The target is a TipAS antibiotic-recognition domain-containing protein from the Parcubacteria group.

Target sequence: MEIYTEEAKQRWGHTEAFKQSQERVKQMGKAGLAKVLEEAGALTQEIAAAMKNGLAPKSEEVQKLITRHYDGLRAFYEPNLQMYRGMAKMYVDDPRFKANYENVAVGLAEYMRDGMLHYANTQEANKS

Starting minibinder: MKFTKNDLLRLAAAMGMSRDMAFALFDHRDRHPDITSDELLDVVREYVVGDAETPEEALRRVRQ

Structure prediction before any mutation:
Amino acid sequence: MEIYTEEAKQRWGHTEAFKQSQERVKQMGKAGLAKVLEEAGALTQEIAAAMKNGLAPKSEEVQKLITRHYDGLRAFYEPNLQMYRGMAKMYVDDPRFKANYENVAVGLAEYMRDGMLHYANTQEANKS
Amino acid sequence: MKFTKNDLLRLAAAMGMSRDMAFALFDHRDRHPDITSDELLDVVREYVVGDAETPEEALRRVRQ
């Protein structure tokens, strides 16, 4: 109940992000979208490999991969940390989006959530 | 370029699609196991960015 205002803010941010996404996808063209998707898929495989190698999601090596993930969102819109936290939670809370990561590797959805939340916490603490 | 089911799910999350739009695309992909990656990419662009009202309408336009 007390999180409804935060959920509404996250949904509002996603609506604006979607509008930017539509414009940027239109501008990048079919080939551009294909390239962005290919790069995102490759990054997901790198993160899955890090998990399989026993690296913690908060580790420096994994956080470099998460940084690339966050920066990659700029192909679609200008990201912010509140939206990123919401995306991280959705990967675990929504069964169909969770399946996206679990089909790559068992446990990857929660690994991604943990890595993304740590990134957001670290970036919030480092802002001046 | 290989545009898999997982790429579609990742794209929906990354773009901030509504649940209804995302689910329509997921269901569409499941109903068309023969759809090529190239066709699916065009369906996404016609349905999500363009003016097709459904993924099925988008696919009809793509295959004309």

None of these binders has been made or tested, so every structure and binding effect here is a prediction.

## Position 17

We begin with arginine in place of the binder's Met17, and computed binding goes down sharply. The methionine, in the loop after helix 1, lies against the target's Phe18. With arginine, no reliable pose emerges, perhaps because a long, charged side chain is a poor partner for that ring. The starting sequence remains our working design.

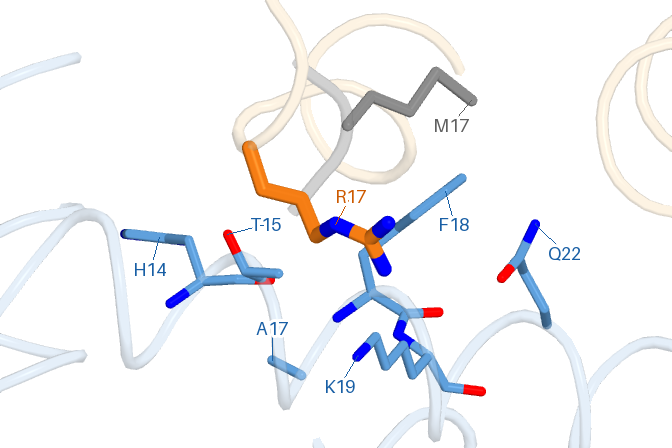
Arginine in place of Met17, overlaid on the earlier pose near target His14, Phe18 and Gln22, with the old side chain gray, the new one orange and target residues blue. The close-ups each come from a single predicted structure, whose polar contacts are dashed; the text follows the consensus of the predictions, so the two can differ.

## Positions 1, 23 and 42

This variant has isoleucine in place of Met1, valine in place of Phe23 and alanine in place of Asp42. It is expected to be a much weaker binder, and we drop it. At the binder's tip, Met1 rests on target Ala34 and Leu37. Phe23 in helix 2 leans on target Arg96, and Asp42 in helix 3 forms a salt bridge with target Lys30. Alanine cannot make that bridge and valine has less reach, but without a dependable pose we cannot divide the blame.

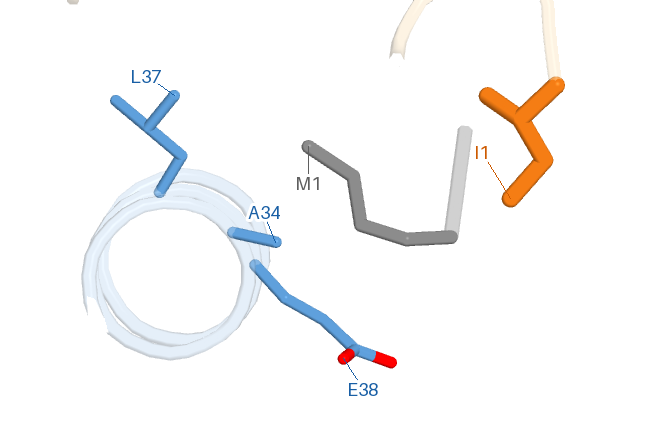
Isoleucine in place of Met1, overlaid on the earlier pose beside target Ala34, Leu37 and Glu38.

## Positions 19, 41 and 45

Glutamate in place of Arg19, isoleucine in place of Leu41 and alanine in place of Arg45 are together computed to be highly unfavorable. Arg19 in helix 2 pairs with target Asp94, which glutamate would tend to repel. Leu41 and Arg45 in helix 3 cover the target from Gly29 to Ala34, and the replacements reshape and shrink that cover. Any of these could matter. The variant's placement is uncertain, and we leave it behind.

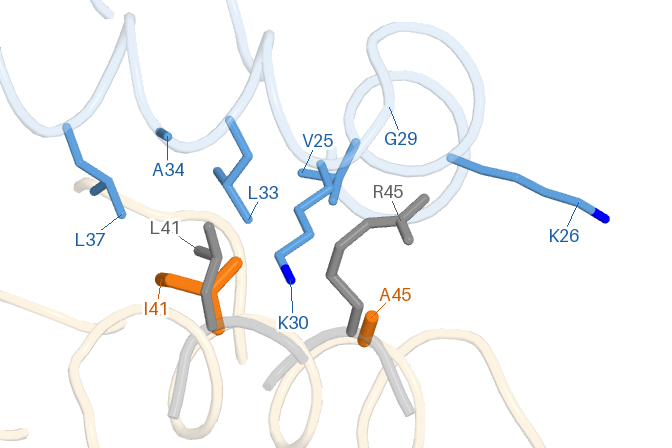
Isoleucine in place of Leu41 and alanine in place of Arg45, overlaid on the earlier pose by target Gly29, Lys30, Leu33 and Ala34.

## Positions 10, 15 and 27

Now take glutamine in place of Arg10, aspartate in place of Met15 and serine in place of Asp27. The set is predicted to destabilize the complex severely and is not kept. In helix 1, Arg10 hydrogen-bonds to target Asn100, while Met15 nestles among target Phe18, Ser21, Val25 and Phe76. Asp27 in helix 2 pairs with target Arg96. No trustworthy pose remains, though burying aspartate in an oily pocket and giving up a salt bridge are both plausible costs.

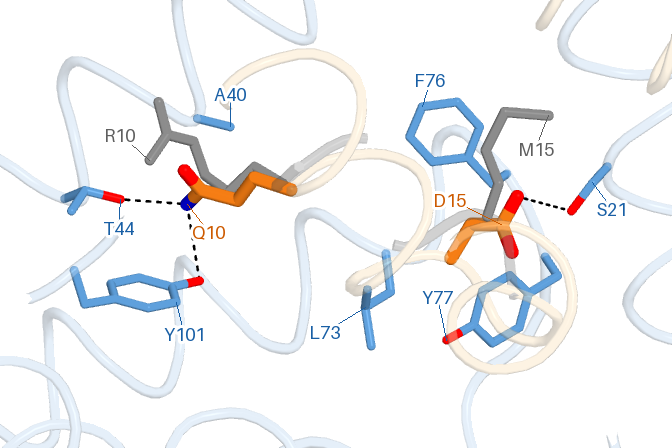
Aspartate in place of Met15 and glutamine in place of Arg10, with target Ser21, Thr44, Phe76 and Tyr101.

## Positions 3, 19 and 41

With methionine in place of Phe3, alanine in place of Arg19 and aspartate in place of Leu41, computed binding falls steeply. Phe3, in the opening loop, sits on target Leu37. Alanine gives up the salt bridge to target Asp94, and aspartate brings charge to where leucine meets target Leu33 and Ala34. These are only suspects, since the variant finds no convincing pose. We stay with the starting sequence.

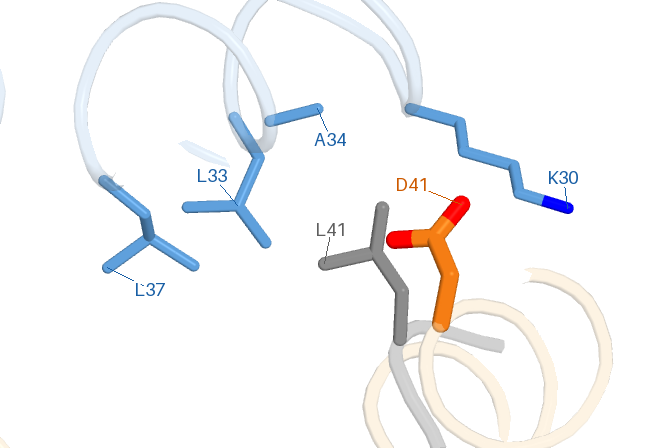
Aspartate in place of Leu41, overlaid on the earlier pose near target Lys30, Leu33 and Ala34.

## Position 45

Methionine in place of Arg45 is predicted to stabilize the complex. From helix 3, the arginine lies along target Gly29, Lys30 and Leu33. Methionine keeps Gly29 and Lys30 but trades Leu33 for Val25. A likely explanation is that it preserves a long, flexible chain for packing while removing a positive charge beside the target's lysine. This variant becomes the working design.

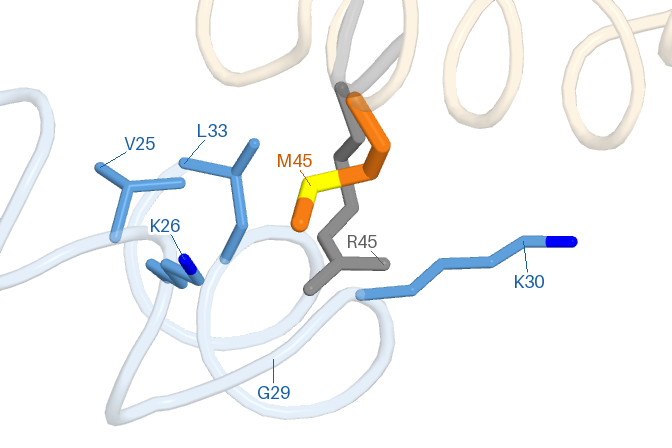
Methionine in place of Arg45, with target Val25, Gly29, Lys30 and Leu33.

## Positions 26, 44 and 49

Next come aspartate in place of Phe26, leucine in place of Val44 and serine in place of Val49. Computed binding is about level, so the working design stands. In helix 2, position 26 exchanges packing against target Arg96 and Phe97 for a salt bridge to Arg96. In helix 3, position 44 stays at the fringe near target Leu33, and Ser49 loses valine's hold on target Val25 and Lys26. The new charge pair may offset the lost packing.

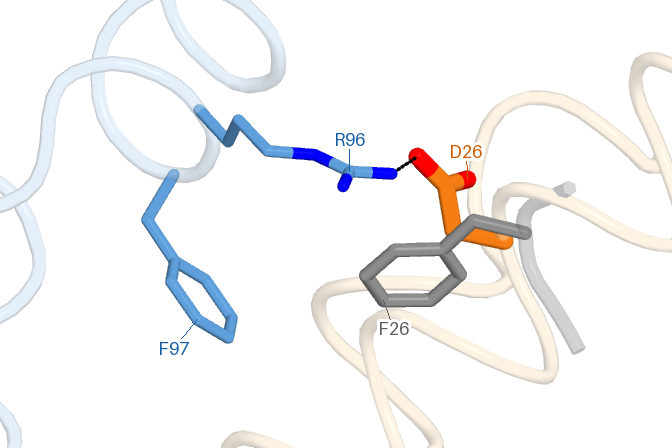
Aspartate in place of Phe26, beside target Arg96 and Phe97.

## Positions 7, 14 and 42

A variant with asparagine in place of Asp7, arginine in place of Ala14 and asparagine in place of Asp42 is expected to be a weaker binder, and is set aside. Position 7 in helix 1 has little contact either way. Further along, Ala14 touches target Phe76 and makes a backbone hydrogen bond to target Tyr77. Arginine keeps Phe76 and reaches target Ala40, His69 and Leu73, but loses that bond. Asn42 turns the salt bridge with target Lys30 into a hydrogen bond. Either loss might outweigh the added contacts.

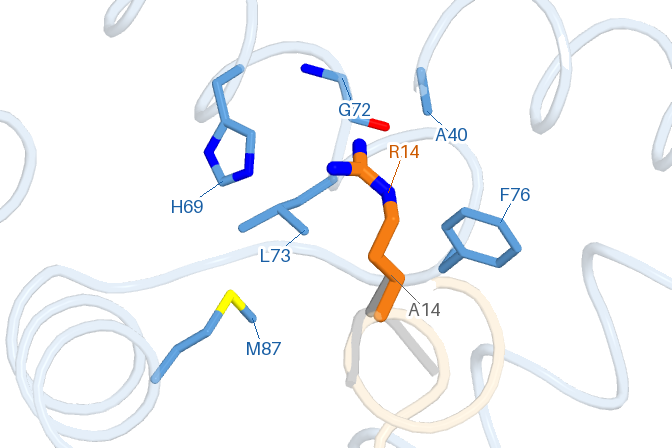
Arginine in place of Ala14, among target Ala40, His69, Leu73 and Phe76.

## Position 21

Lysine in place of Met21 leaves computed binding essentially unchanged. Both side chains extend from helix 2 to target Phe18, so lysine's hydrocarbon stem can probably do methionine's job while its charge stays near water. The working design keeps its methionine.

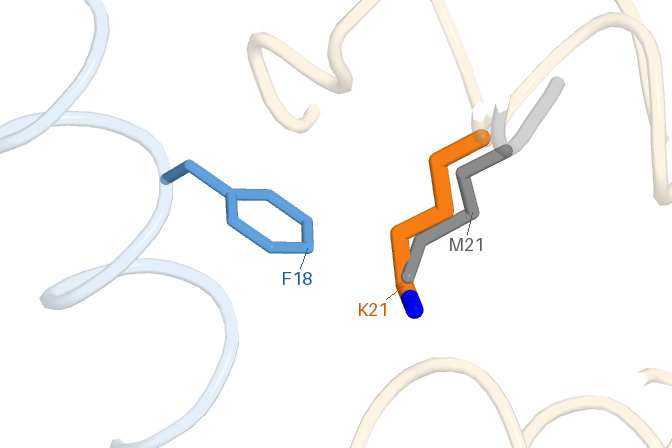
Lysine in place of Met21, next to target Phe18.

## Position 28

Aspartate in place of His28 is computed to be unfavorable, so histidine stays. Neither side chain at this helix 2 position makes lasting contact with the target. Elsewhere, binder Met15 lets go of target Phe18, while binder Asn6 and Phe23 pick up target Asn100 and Phe97. These mixed shifts do not explain the result.

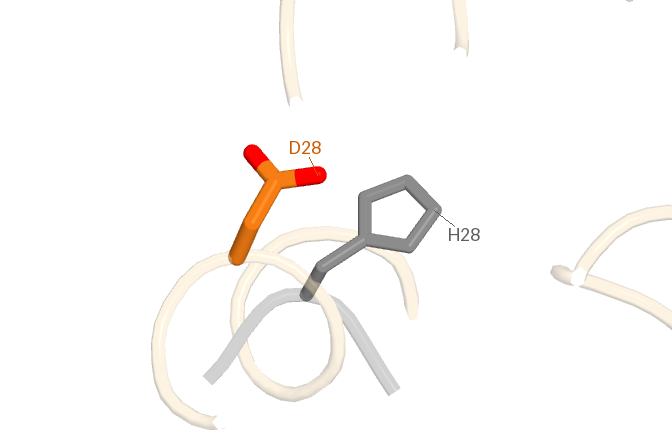
Aspartate in place of His28, with no target residue near enough to draw.

## Positions 10, 11 and 44

We now put methionine in place of Arg10, tyrosine in place of Leu11 and methionine in place of Val44. The complex is predicted to be about as stable as before, and we adopt none of them. In helix 1, Met10 keeps arginine's current contact with target Thr44 and adds packing against target Asn100, Tyr101 and Val104. Tyr11 retains target Leu37 and Phe76 and adds Ala40, while the binder's Met44 only grazes target Leu33. However, binder Ala14 and Met15 slip off target Phe76 and Phe18, respectively, which may cancel the gains.

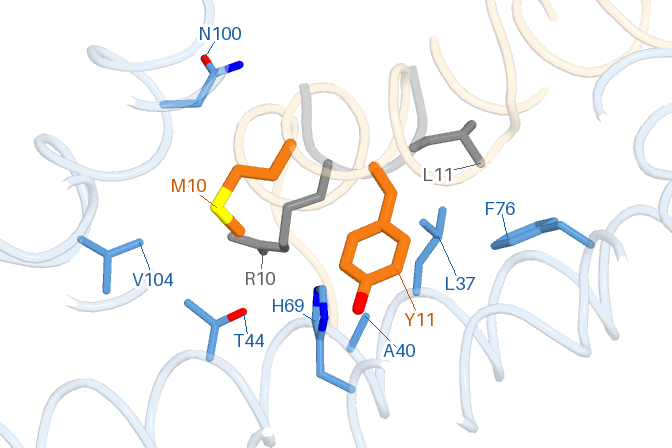
Methionine in place of Arg10 and tyrosine in place of Leu11, with target Leu37, Thr44, Phe76, Asn100 and Val104.

## Position 17 again

With proline in place of Met17, computed binding goes down, and we keep methionine. This loop position moves from target Phe18 to His14. Binder Ser18 takes up Phe18, but binder Ala14 and Met15 lose their backbone hydrogen bonds to target Tyr77 and Ser21. Proline's rigid ring may distort the end of helix 1. Together with the arginine result, this suggests that the loop needs a flexible, nonpolar side chain.

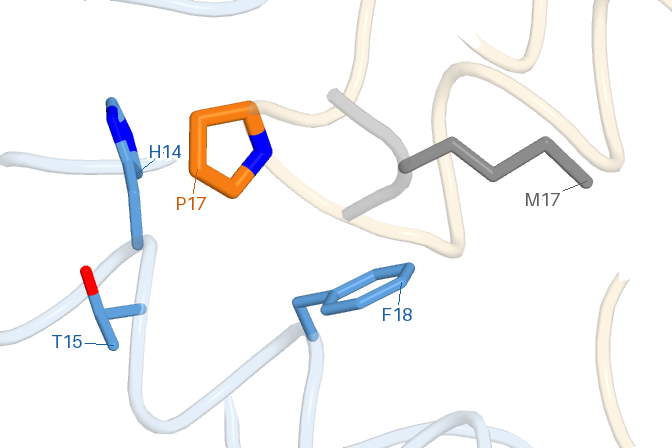
Proline in place of Met17 near target His14, Thr15 and Phe18, with the old binder overlaid on the new pose.

## Positions 20, 28 and 29

Glutamate in place of Asp20, aspartate in place of His28 and methionine in place of Arg29 give a variant that is expected to be a stronger binder. It becomes the working design. All three sit in helix 2, and none holds a steady target contact before or after. Binder Asn6 gains a backbone hydrogen bond to target Asn100, and binder Phe23 and Val44 settle against target Phe97 and Leu33, while binder Met15 loses target Phe18 and Val25.

The Asn6 and Phe23 gains also appear with Asp28 alone, which is computed to be unfavorable, so they are not a sufficient explanation. The benefit seems to need one or both of the other replacements, perhaps acting through the binder's own fold or charge.

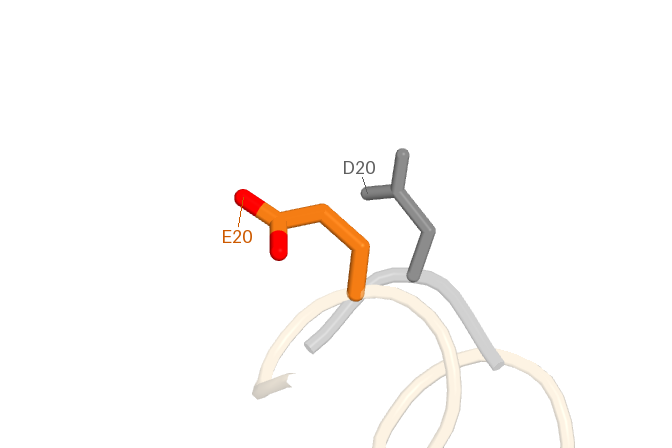
Glutamate in place of Asp20, with no target residue within drawing range.

## Positions 9, 11 and 49

Arginine in place of Leu9, proline in place of Leu11 and leucine in place of Val49 are predicted to destabilize the complex, and are not carried forward. Leu9 in helix 1 rests against target Arg96, Phe97 and Asn100. Arginine keeps only the Asn100 packing and brings its positive charge close to Arg96. Pro11 holds target Leu37 but loses Phe76, and may disturb the helix. Leu49 covers target Val25 and Lys26 as valine does, making the other two replacements likelier causes.

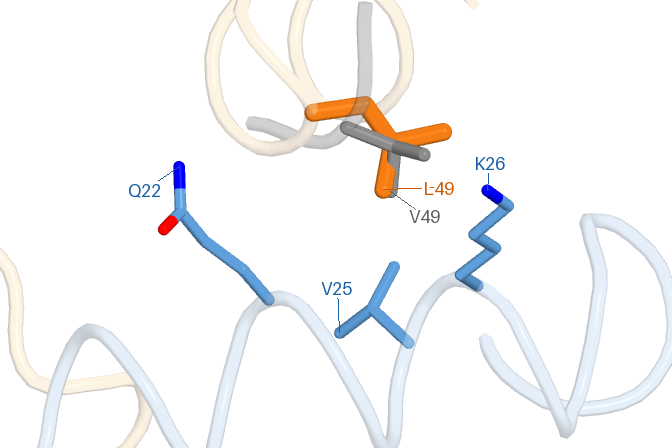
Leucine in place of Val49, with target Gln22, Val25 and Lys26.

## Position 42

Computed binding drops with tyrosine in place of Asp42. The aspartate in helix 3 both packs against target Lys30 and forms a salt bridge with it, whereas tyrosine merely brushes it. The lost charge pair is the probable cost, consistent with the predicted declines in the variants containing alanine or asparagine here. We retain aspartate.

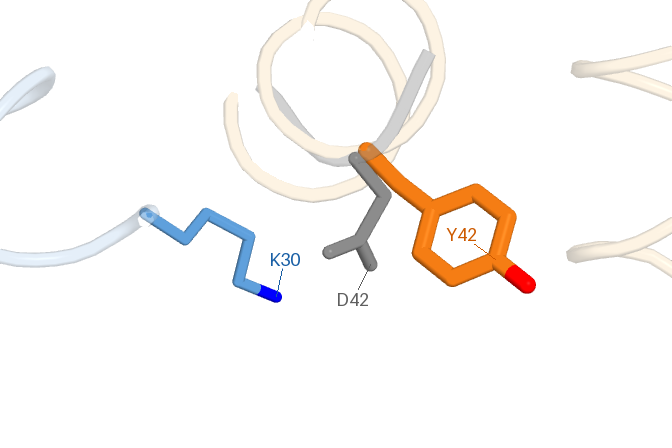
Tyrosine in place of Asp42, beside target Lys30.

## Positions 3, 15 and 45

This variant combines valine in place of Phe3, leucine in place of Met15 and asparagine in place of Met45. It is computed to be strongly unfavorable, and the working design holds. Val3 still meets target Leu37 and adds Ala34. Leu15 preserves the contacts with target Ser21 and Phe76, including the backbone hydrogen bond. Asn45, however, loses methionine's packing on target Val25, Gly29 and Lys30. That short, polar side chain is the leading suspect, although it is not tried alone.

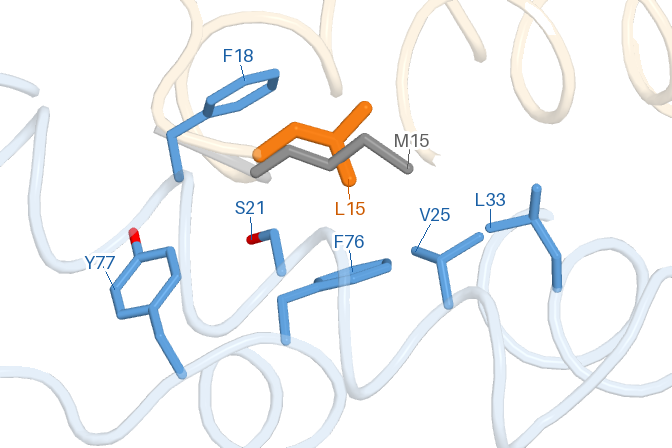
Leucine in place of Met15, among target Phe18, Ser21, Val25 and Phe76.

## Positions 14, 19 and 41

With valine in place of Ala14, threonine in place of Arg19 and isoleucine in place of Leu41, we expect a far weaker binder and keep the working design. Val14 preserves the contacts with target Phe76 and Tyr77 and adds Leu73. Thr19 loses the salt bridge to target Asp94, and Ile41 keeps target Lys30 but leaves Leu33 and Ala34. These losses probably matter most, though we cannot separate them.

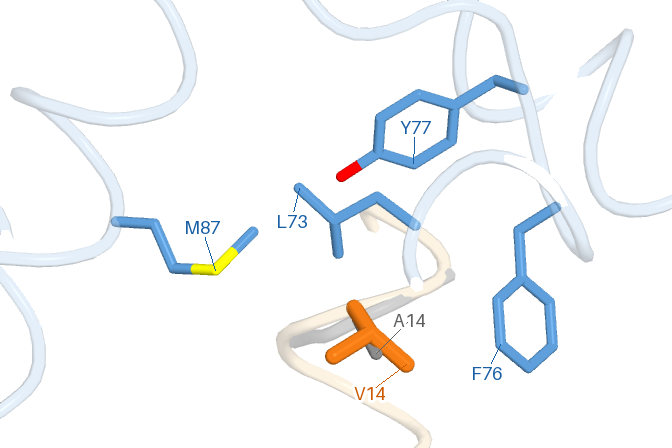
Valine in place of Ala14, with target Leu73, Phe76, Tyr77 and Met87.

## What this target wants

The best design overall has methionine in place of Arg45, glutamate in place of Asp20, aspartate in place of His28 and methionine in place of Arg29. It is expected to be a much stronger binder than the starting sequence, and its interface is modelled with confidence.

Final sequence: MKFTKNDLLRLAAAMGMSREMAFALFDDMDRHPDITSDELLDVVMEYVVGDAETPEEALRRVRQ

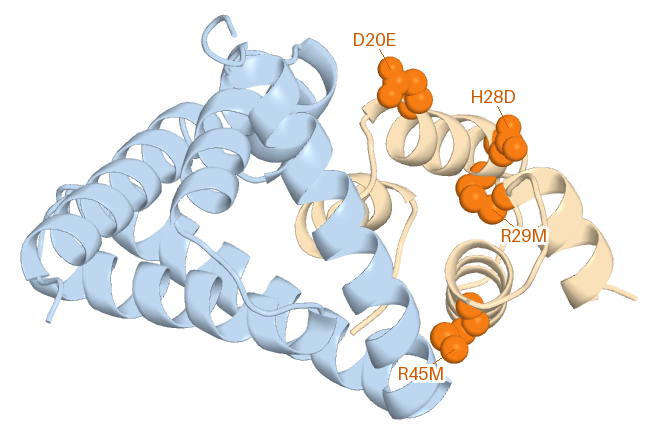
The whole final complex, with the target pale blue, the binder pale orange and side chains that differ from the start as orange spheres.

The predictions favor a nonpolar center. Binder Leu11, Ala14 and Met15 gather around target Phe76, with the backbones of Ala14 and Met15 bonding to target Tyr77 and Ser21. Binder Met17 covers target Phe18, and binder Leu9 and Phe23 cover target Arg96 and Phe97. On helix 3, Leu41 and the long, uncharged Met45 lie along the target from Val25 to Ala34.

Around that center, the predictions favor complementary charges: binder Arg19 for target Asp94, Asp27 for target Arg96, and Asp38 and Asp42 for target Lys30. Position 21 accepts methionine or lysine, and the replacements at 20, 28 and 29 are supported only as a set.

The clearest things to avoid are arginine or proline at binder position 17, tyrosine at 42, and aspartate at 28 on its own. Combined replacements add more tentative warnings against losing Arg19 or Leu41, shortening position 45, putting charge at 9 or 15, and placing proline in helix 1.